Substitutions in a minibinder against inorganic pyrophosphatase

Target, inorganic pyrophosphatase: MEFDVTVEIPKGQRNKYEVDHETGRIRLDRTLFTATQYPADYGYIEGTLGDDGDPLDALVLLQEPTFPGCLIRCRAIGMFRMTDEKGGDDKVLCVPAADPRQEHLRDIHHLPEFDRLEIQHFFEVYKDLEPGKSVEGANWVGRSDAEAEIEKSRERYRQGIESGTYHDPGMQPIAHPSPTDD

Starting binder: SEAAREVRDLLRNPEFQRWFGRKVSRYMEWFERNGASEEEIAEFLGYLASMIVRMAREVGAKKAEEAAAQ

Folding the sequences together gives this model.
């Protein structure tokens, strides 16, 4: 299974960017503390819709950070499940699909333990930086569970588009690979 | 205490030492390039301490579970 991720927050960045899904523009939400840096490129999976009405979140493991709005063709290796004050908040962990240097990462148990624990710690501490936020029930699941969640989120997206209950403006004026332009 | 023992064991783990050395070096390079304040460095050290304690607990719990399963 391959999918596209749109990067919102590059690895090491303290600016919390997000896509405004009504306009398709990148908005600066706020600047985080410099001591707290995103451990991977963070964004969302194109063509997905979670139960909360937002696209499914993703973390892309890269040696070098990209930039906000960058589109990356990815494959999943696992998913970090957490529950916040509003319910589930899952993060698909993925790598670039075509990078041969990453081919050994096929499932969550291939991720070095301390890299996994760093990501986990970041999201647990990150909620402490948000007034009124909390994190409960954090755990990792493997590739099969991540791919199942992506499939559910893709179906939810298709149904939302077909029924007219969801409108996807896409990213605005950034080069964007078409699914048919292989 | 158990926490102190867990942290000591983590700090002696060769895999952790290599990983941690790389991470700390990258953070210090970033702070140098960006002119980090004394306050920012202090907050980073607090973040590191929290991370180490939690990692030590997670690693210790995993070892105990593995020992019980044998």
């Amino acid at each position: 299974m391959e999918f596209d991720v749109t990067v919102e927050i590059p690895k090491g960045q303290r600016n919390k960017y997000e896509v405004d899904h009504e306009t398709g523009r990148i908005r600066l939400d706020r600047t985080l503390f410099t001591a707290t840096q995103y451990p991977a490129d963070y964004g969302y999976i194109e063509g997905t819709l979670g139960d909360d009405g937002d696209p499914l979140d993703a973390l892309v493991l890269l040696q070098e950070p990209t930039f906000p709005g960058c589109l990356i063709r990815c494959r999943a290796i696992g998913m970090f499940r957490m529950t916040d004050e509003k319910g589930g908040d899952d993060k698909v962990l993925c790598v670039p699909a075509a990078d041969p240097r990453q081919e050994h990462l096929r499932d969550i148990h291939h991720l070095p333990e301390f890299d996994r624990l760093e990501i986990q710690h970041f999201f647990e501490v990150y909620k402490d930086l948000e007034p009124g936020k909390s994190v409960e029930g954090a755990n990792w699941v493997g590739r099969s569970d991540a791919e199942a969640e992506i499939e559910k989120s893709r179906e939810r997206y298709r149904q939302g588009i077909e029924s007219g209950t969801y409108h996807d403006p896409g990213m605005q004026p950034i080069a964007h690979p078409s699914p048919t332009d292989d | 205490s158990e926490a102190a023992r867990e942290v000591r064991d983590l700090l002696r783990n060769p895999e952790f030492q290599r990983w941690f050395g790389r991470k700390v070096s990258r953070y210090m390079e970033w702070f140098e390039r960006n002119g980090a304040s004394e306050e920012e460095i202090a907050e980073f050290l607090g973040y590191l301490a929290s991370m180490i304690v939690r990692m030590a607990r997670e690693v210790g719990a995993k070892k105990a579970e593995e020992a019980a399963a044998q």

Every structure and binding outcome here came from computation, not from experiment.

The first design changed binder tryptophan 19 to valine and methionine 55 to tryptophan. Both had packed against target Phe114 and Glu118, with Trp19 also hydrogen bonding to Asp115 and Met55 touching Leu117. The variant was expected to bind more weakly than its parent, the starting binder. It could not be placed reliably, perhaps because valine left a hollow or tryptophan crowded the patch.

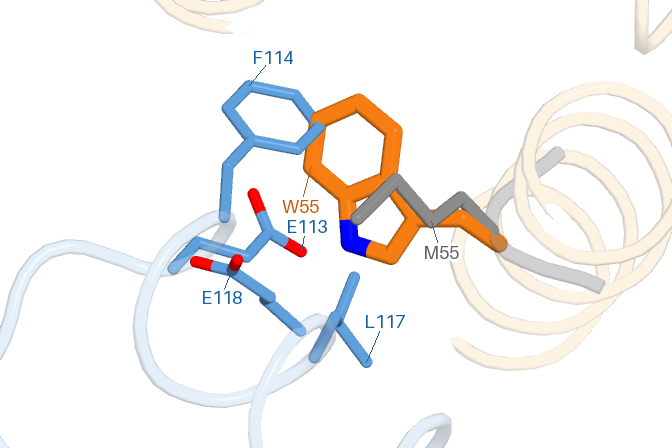
Methionine 55 to tryptophan, overlaid on the parent's pose near target Phe114, Leu117 and Glu118, with the old side chain gray, the new orange and target residues blue. Only one of the repeated predictions is pictured each time, with dashes for its possible hydrogen bonds; some don't hold up in repeat predictions, and the text doesn't count them.

Next came glutamate 40 to lysine and glutamate 58 to proline. Glu40 had grazed target Arg14 and Ala35, while Glu58 touched target Leu117 and hydrogen bonded to Gln120. This form performed worse than the parent in prediction. No dependable pose emerged. Proline may have disrupted the third helix, or lysine repelled Arg14.

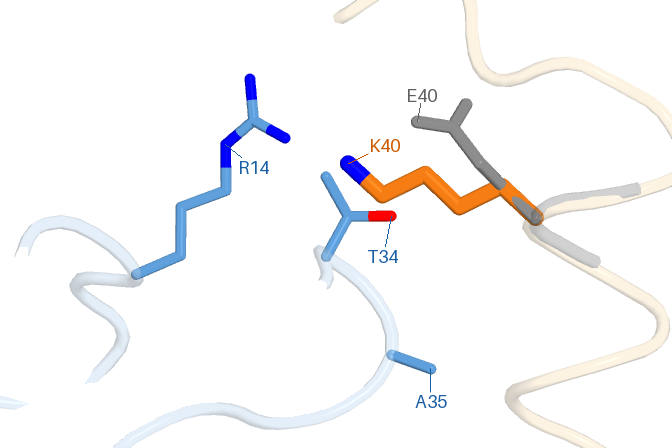
Glutamate 40 to lysine, overlaid on the parent's pose near target Arg14, Thr34 and Ala35.

Glutamate 15 to lysine and tyrosine 27 to phenylalanine altered residues lying against target Phe114 and Gln37, respectively. With both introduced, the design became a weaker predicted binder. Its placement was uncertain, and the effects of the charge reversal and the lost hydroxyl could not be separated.

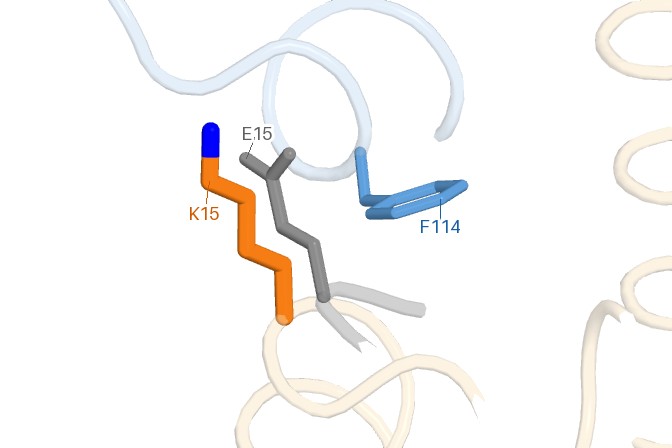
Glutamate 15 to lysine beside target Phe114.

Phenylalanine 16 to valine came with glutamate 58 to glycine, replacing side chains that met target Phe114 and, for Glu58, Leu117 and Gln120. Predicted affinity declined from the parent. The binding mode was unresolved. Both substitutions removed contact surface and may have destabilized their helices.

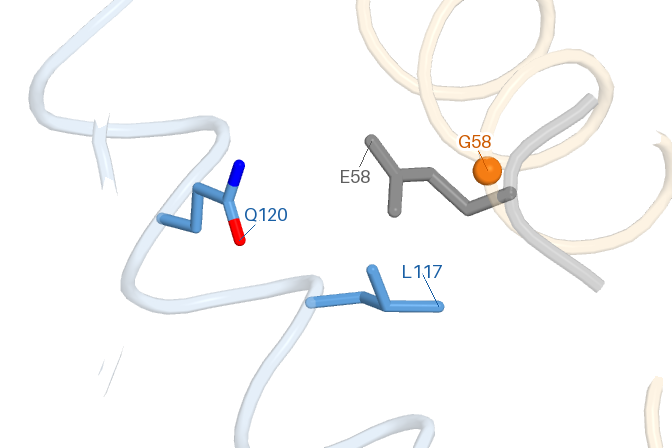
Glutamate 58 to glycine beside target Leu117 and Gln120.

Lysine 23 to phenylalanine replaced a residue that packed and formed a salt bridge with target Glu118. The modelled association seemed to improve greatly, and this design became the parent. Phe23 still lay against Glu118. Binder Trp19 switched its hydrogen bond from target Asp115 to Glu118, and binder Arg22 paired with Asp115. The ring probably helped its neighbors settle against the target helix.

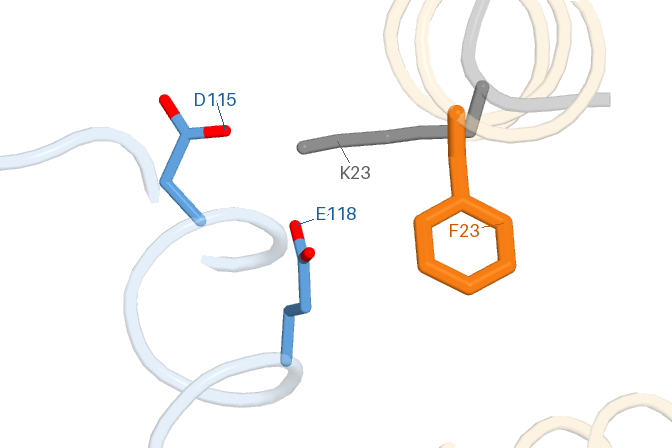
Lysine 23 to phenylalanine beside target Asp115 and Glu118.

Proline 14 to glycine was paired with arginine 54 to phenylalanine. Pro14 had no lasting contact, whereas Arg54 touched target His121 and formed a salt bridge with Glu124. The variant was expected to bind far more weakly than the parent. It found no convincing pose, possibly through added backbone flexibility or the missing charge pair.

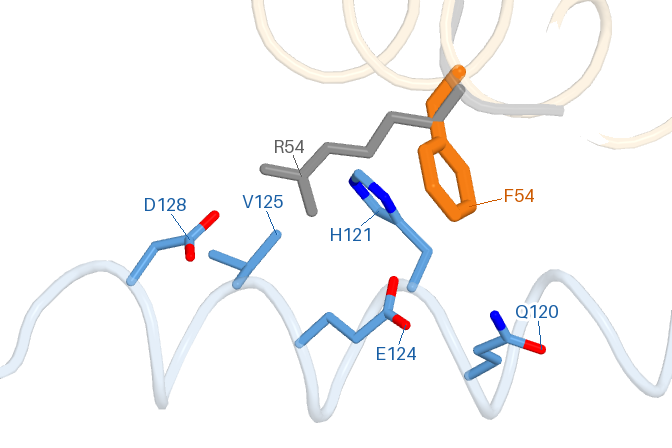
Arginine 54 to phenylalanine, overlaid on the parent's pose near target His121 and Glu124.

Glutamate 15 to leucine removed an acid that rested on target Phe114, near the like-charged Glu113. This form was predicted to perform far worse than the parent. It could not be positioned with confidence. The contacts did not explain this, since leucine looked compatible with an aromatic neighbor.

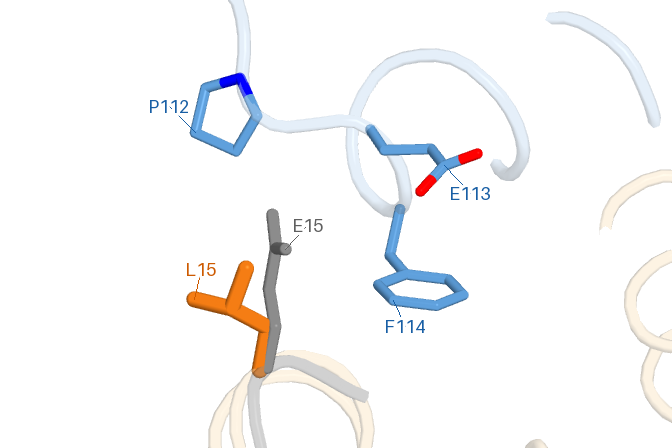
Glutamate 15 to leucine, overlaid on the parent's pose near target Glu113 and Phe114.

Arginine 26 to tryptophan came with glutamate 43 to alanine. Arg26 had paired with target Glu118 but pressed against the positive Lys11, and Glu43 skimmed target Thr34 and Ala35. With both introduced, the design became a tighter predicted binder and the new parent. Trp26 packed against target Lys11 and Pro65 and hydrogen bonded to Gln37, while binder Met51 and Met55 reached Glu118. Trading repulsion for packing probably helped, though neither substitution was tested alone.

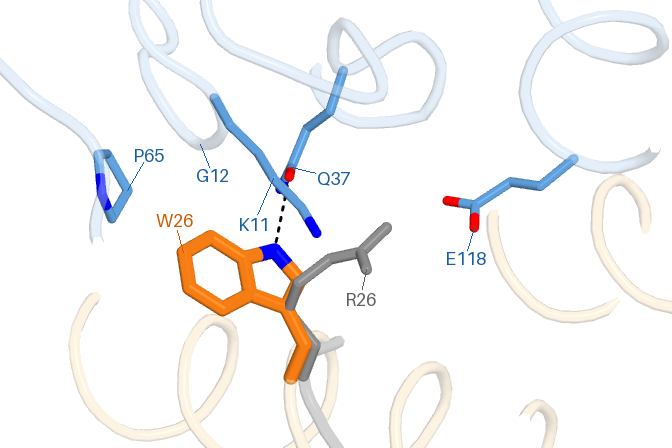
Arginine 26 to tryptophan among target Lys11, Gln37, Pro65 and Glu118.

Tryptophan 26 to arginine was then combined with methionine 51 to leucine. Trp26 had contacted target Lys11, Gln37 and Pro65, and Met51 target Glu118 and His121. Computed affinity fell below the parent's. Arg26 regained both its salt bridge and its proximity to Lys11, Leu51 kept only His121, and binder Trp30 lost a hydrogen bond to the target Gly12 backbone. This fitted a preference for tryptophan, although leucine may have contributed.

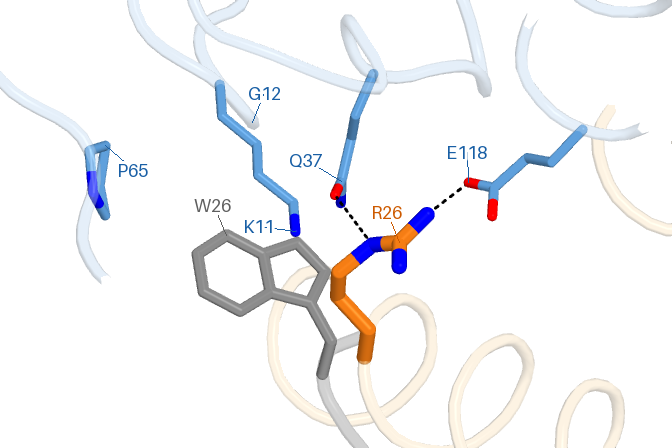
Tryptophan 26 to arginine among target Lys11, Gln37, Pro65 and Glu118.

Glutamate 15 to tyrosine accompanied tyrosine 47 to methionine. Glu15 had touched target Phe114, and Tyr47 target His121 and Val125. The modelled association seemed to deteriorate sharply. No trustworthy complex resulted. Replacing Glu15 had already been costly alone, so the lost ring at 47 could not be blamed with certainty.

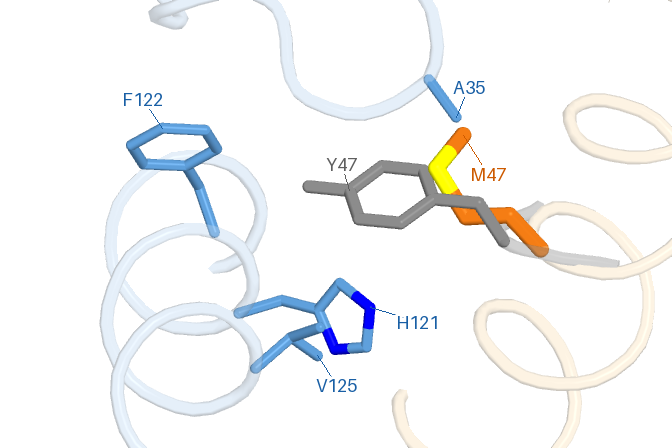
Tyrosine 47 to methionine, overlaid on the parent's pose near target His121 and Val125.

Another design changed tyrosine 47 to phenylalanine and arginine 54 to glutamate. Tyr47 had covered target His121 and Val125, while Arg54 hydrogen bonded to His121 and paired with Glu124. Binding was expected to be on par with the parent, which was kept. Phe47 retained the packing and added target Thr36, whereas Glu54 only brushed His121. Either the salt bridge was dispensable or the two effects offset each other.

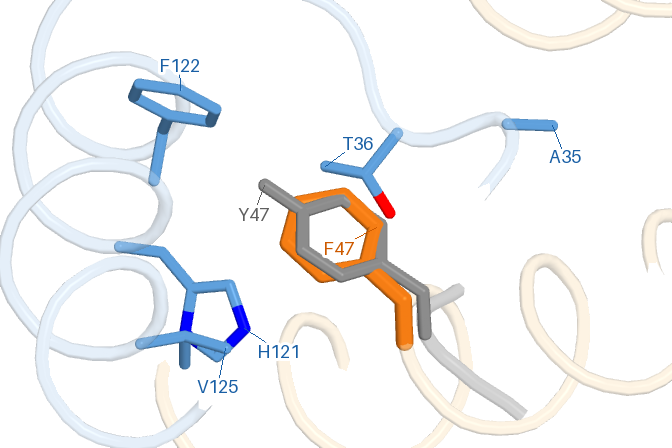
Tyrosine 47 to phenylalanine beside target Thr36, His121 and Val125.

Asparagine 13 to aspartate altered a binder loop residue leaning on target Phe114. This form performed about as well as the parent in prediction and was not adopted. Asp13 scarcely reached the ring, suggesting that the contact mattered little.

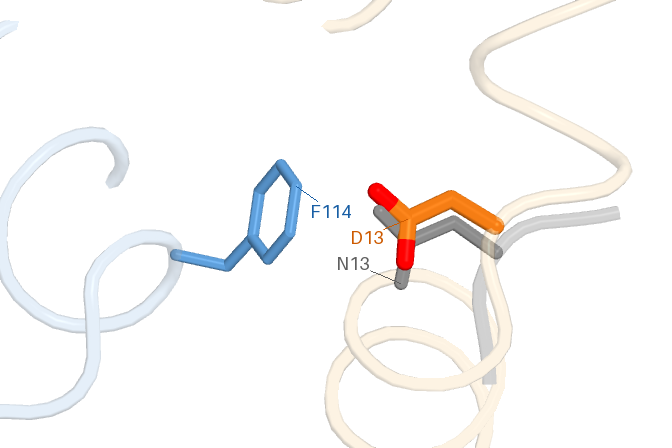
Asparagine 13 to aspartate beside target Phe114.

Phenylalanine 23 to leucine and valine 59 to glycine changed residues packed against target Glu118 and Phe114, respectively. With both introduced, the design became a much weaker predicted binder. Its pose was indeterminate. Smaller side chains may have thinned the interface, and glycine may have loosened the helix.

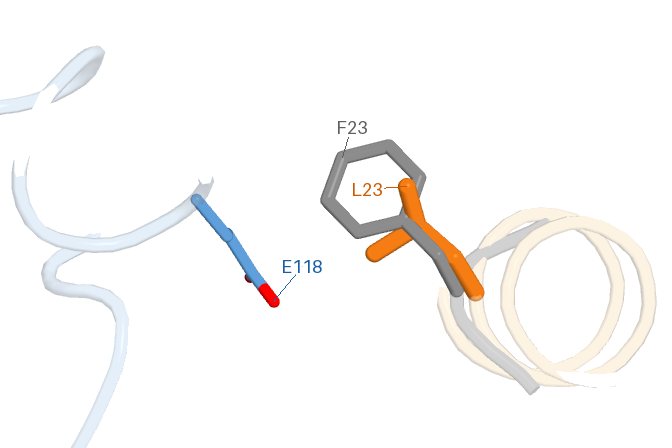
Phenylalanine 23 to leucine, overlaid on the parent's pose near target Glu118.

Arginine 54 to phenylalanine returned, now with glutamate 58 to arginine. Arg54 had engaged target His121 and Glu124, and Glu58 target Leu117 and Gln120. Predicted affinity improved, and this design became the parent. Phe54 spread across target Gln120, His121, Glu124 and Val125, while Arg58 kept Leu117 and took over the Glu124 salt bridge. Binder Ser50 gained a hydrogen bond to His121. The handover may explain why Phe54 fared better here, though the earlier design also carried Gly14.

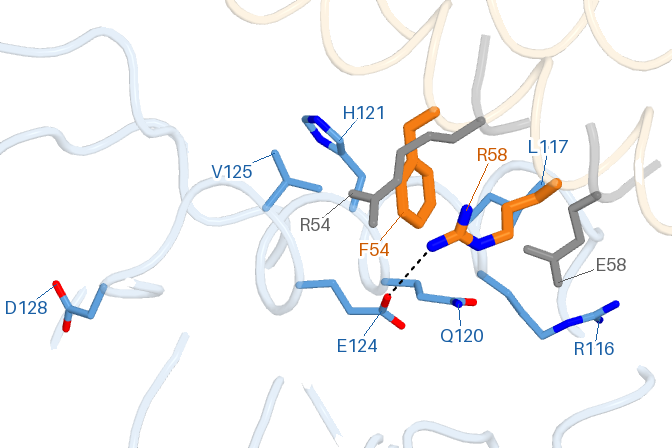
Arginine 54 to phenylalanine and glutamate 58 to arginine along target Leu117, Gln120, His121, Glu124 and Val125.

Phenylalanine 20 to leucine came with phenylalanine 44 to valine. Phe20 had no persistent target contact, and Phe44 only grazed target Ala35. The modelled association seemed to improve, making this the parent. Neither new residue held a contact, but binder Trp30 regained contacts with target Gly12 and Arg14 that the previous step had lost, while a few others loosened. Repacking within the binder may have adjusted its fit.

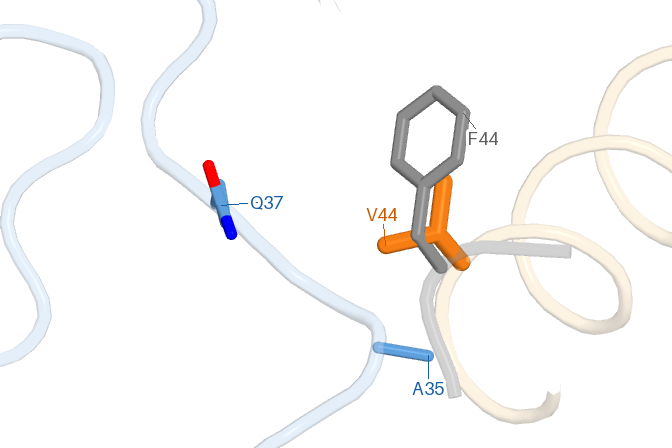
Phenylalanine 44 to valine near target Ala35 and Gln37.

Phenylalanine 23 to arginine replaced a ring that now only skimmed target Glu118. The variant was expected to bind more weakly than the parent. Arg23 formed a salt bridge with Glu118 but approached target Lys11, and binder Tyr27 and Ala43 lost packing against target Gln37 and Ala35. As with the original lysine, a charge pair apparently offered less than the ring.

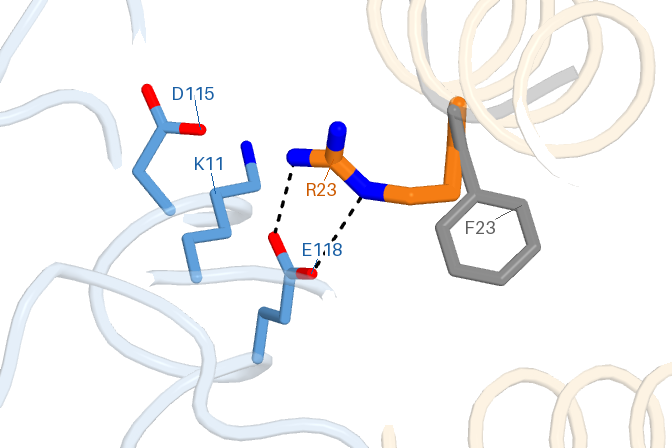
Phenylalanine 23 to arginine among target Lys11, Asp115 and Glu118.

Asparagine 13 to glutamine lengthened the loop residue resting on target Phe114. The design became neither a tighter nor a weaker predicted binder, and the parent stayed. Gln13 made only glancing contact, again suggesting a tolerant position.

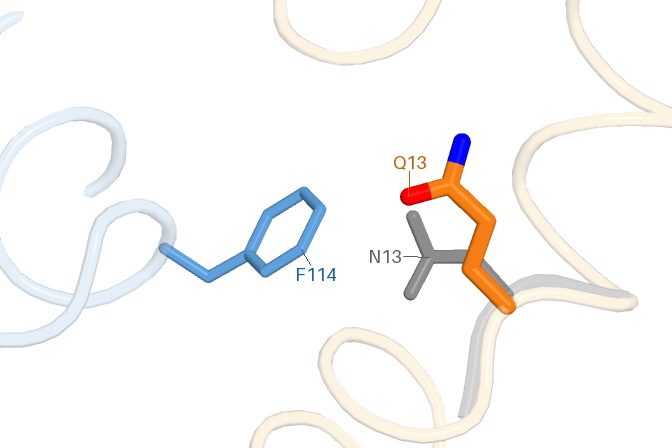
Asparagine 13 to glutamine beside target Phe114.

Phenylalanine 16 to leucine was paired with glutamate 40 to arginine. Phe16 had touched target Phe114, while Glu40 paired with target Arg14 and lay against Phe33. The modelled association seemed to hold, and the parent was retained. Leu16 kept its contact. Arg40 met target Ala35 but sat near the like-charged Arg14, a cost perhaps offset by binder Trp26 regaining target Gln37 and Pro65.

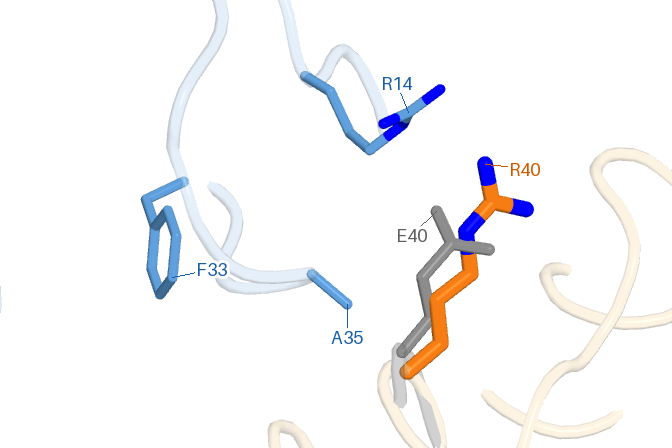
Glutamate 40 to arginine beside target Arg14, Phe33 and Ala35.

The best design carried Leu20, Phe23, Trp26, Ala43, Val44, Phe54 and Arg58. It had a confidently modelled interface and was predicted to bind far better than the start.

Its sequence: SEAAREVRDLLRNPEFQRWLGRFVSWYMEWFERNGASEEEIAAVLGYLASMIVFMARRVGAKKAEEAAAQ

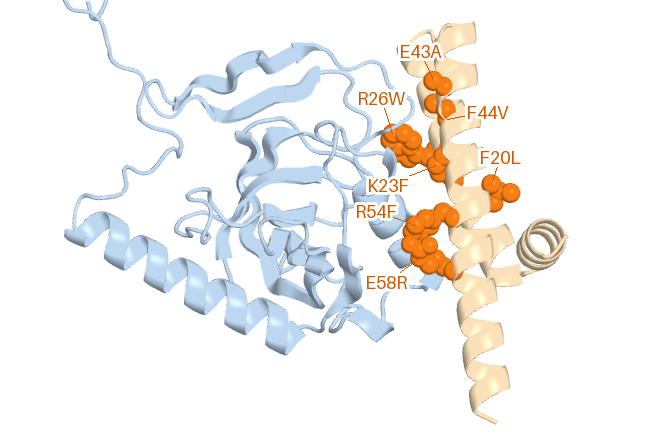
The final complex, with the target pale blue, the binder pale orange and side chains differing from the start as orange spheres.

Overall, the predictions favored hydrophobic cover for target Phe114 and Leu117 from binder Leu10, Phe16, Trp19, Met55 and Val59, and aromatic rings at binder positions 47 and 54, with Met51, around target His121. Near target Lys11 and Glu118, they favored phenylalanine at 23, and probably tryptophan at 26, over positive side chains. Binder Tyr27 and Trp30 supplied hydrogen bonds to target loops, and Arg22, Glu40, Arg58 and Lys62 paired with target Asp115, Arg14, Glu124 and Glu113, respectively. Smaller hydrophobic residues at 20 and 44 were favored together, and position 13 tolerated similar polar residues. The predictions argued against replacing Glu15 and, on evidence from paired substitutions only, against shrinking Trp19 or introducing glycine or proline into the helices.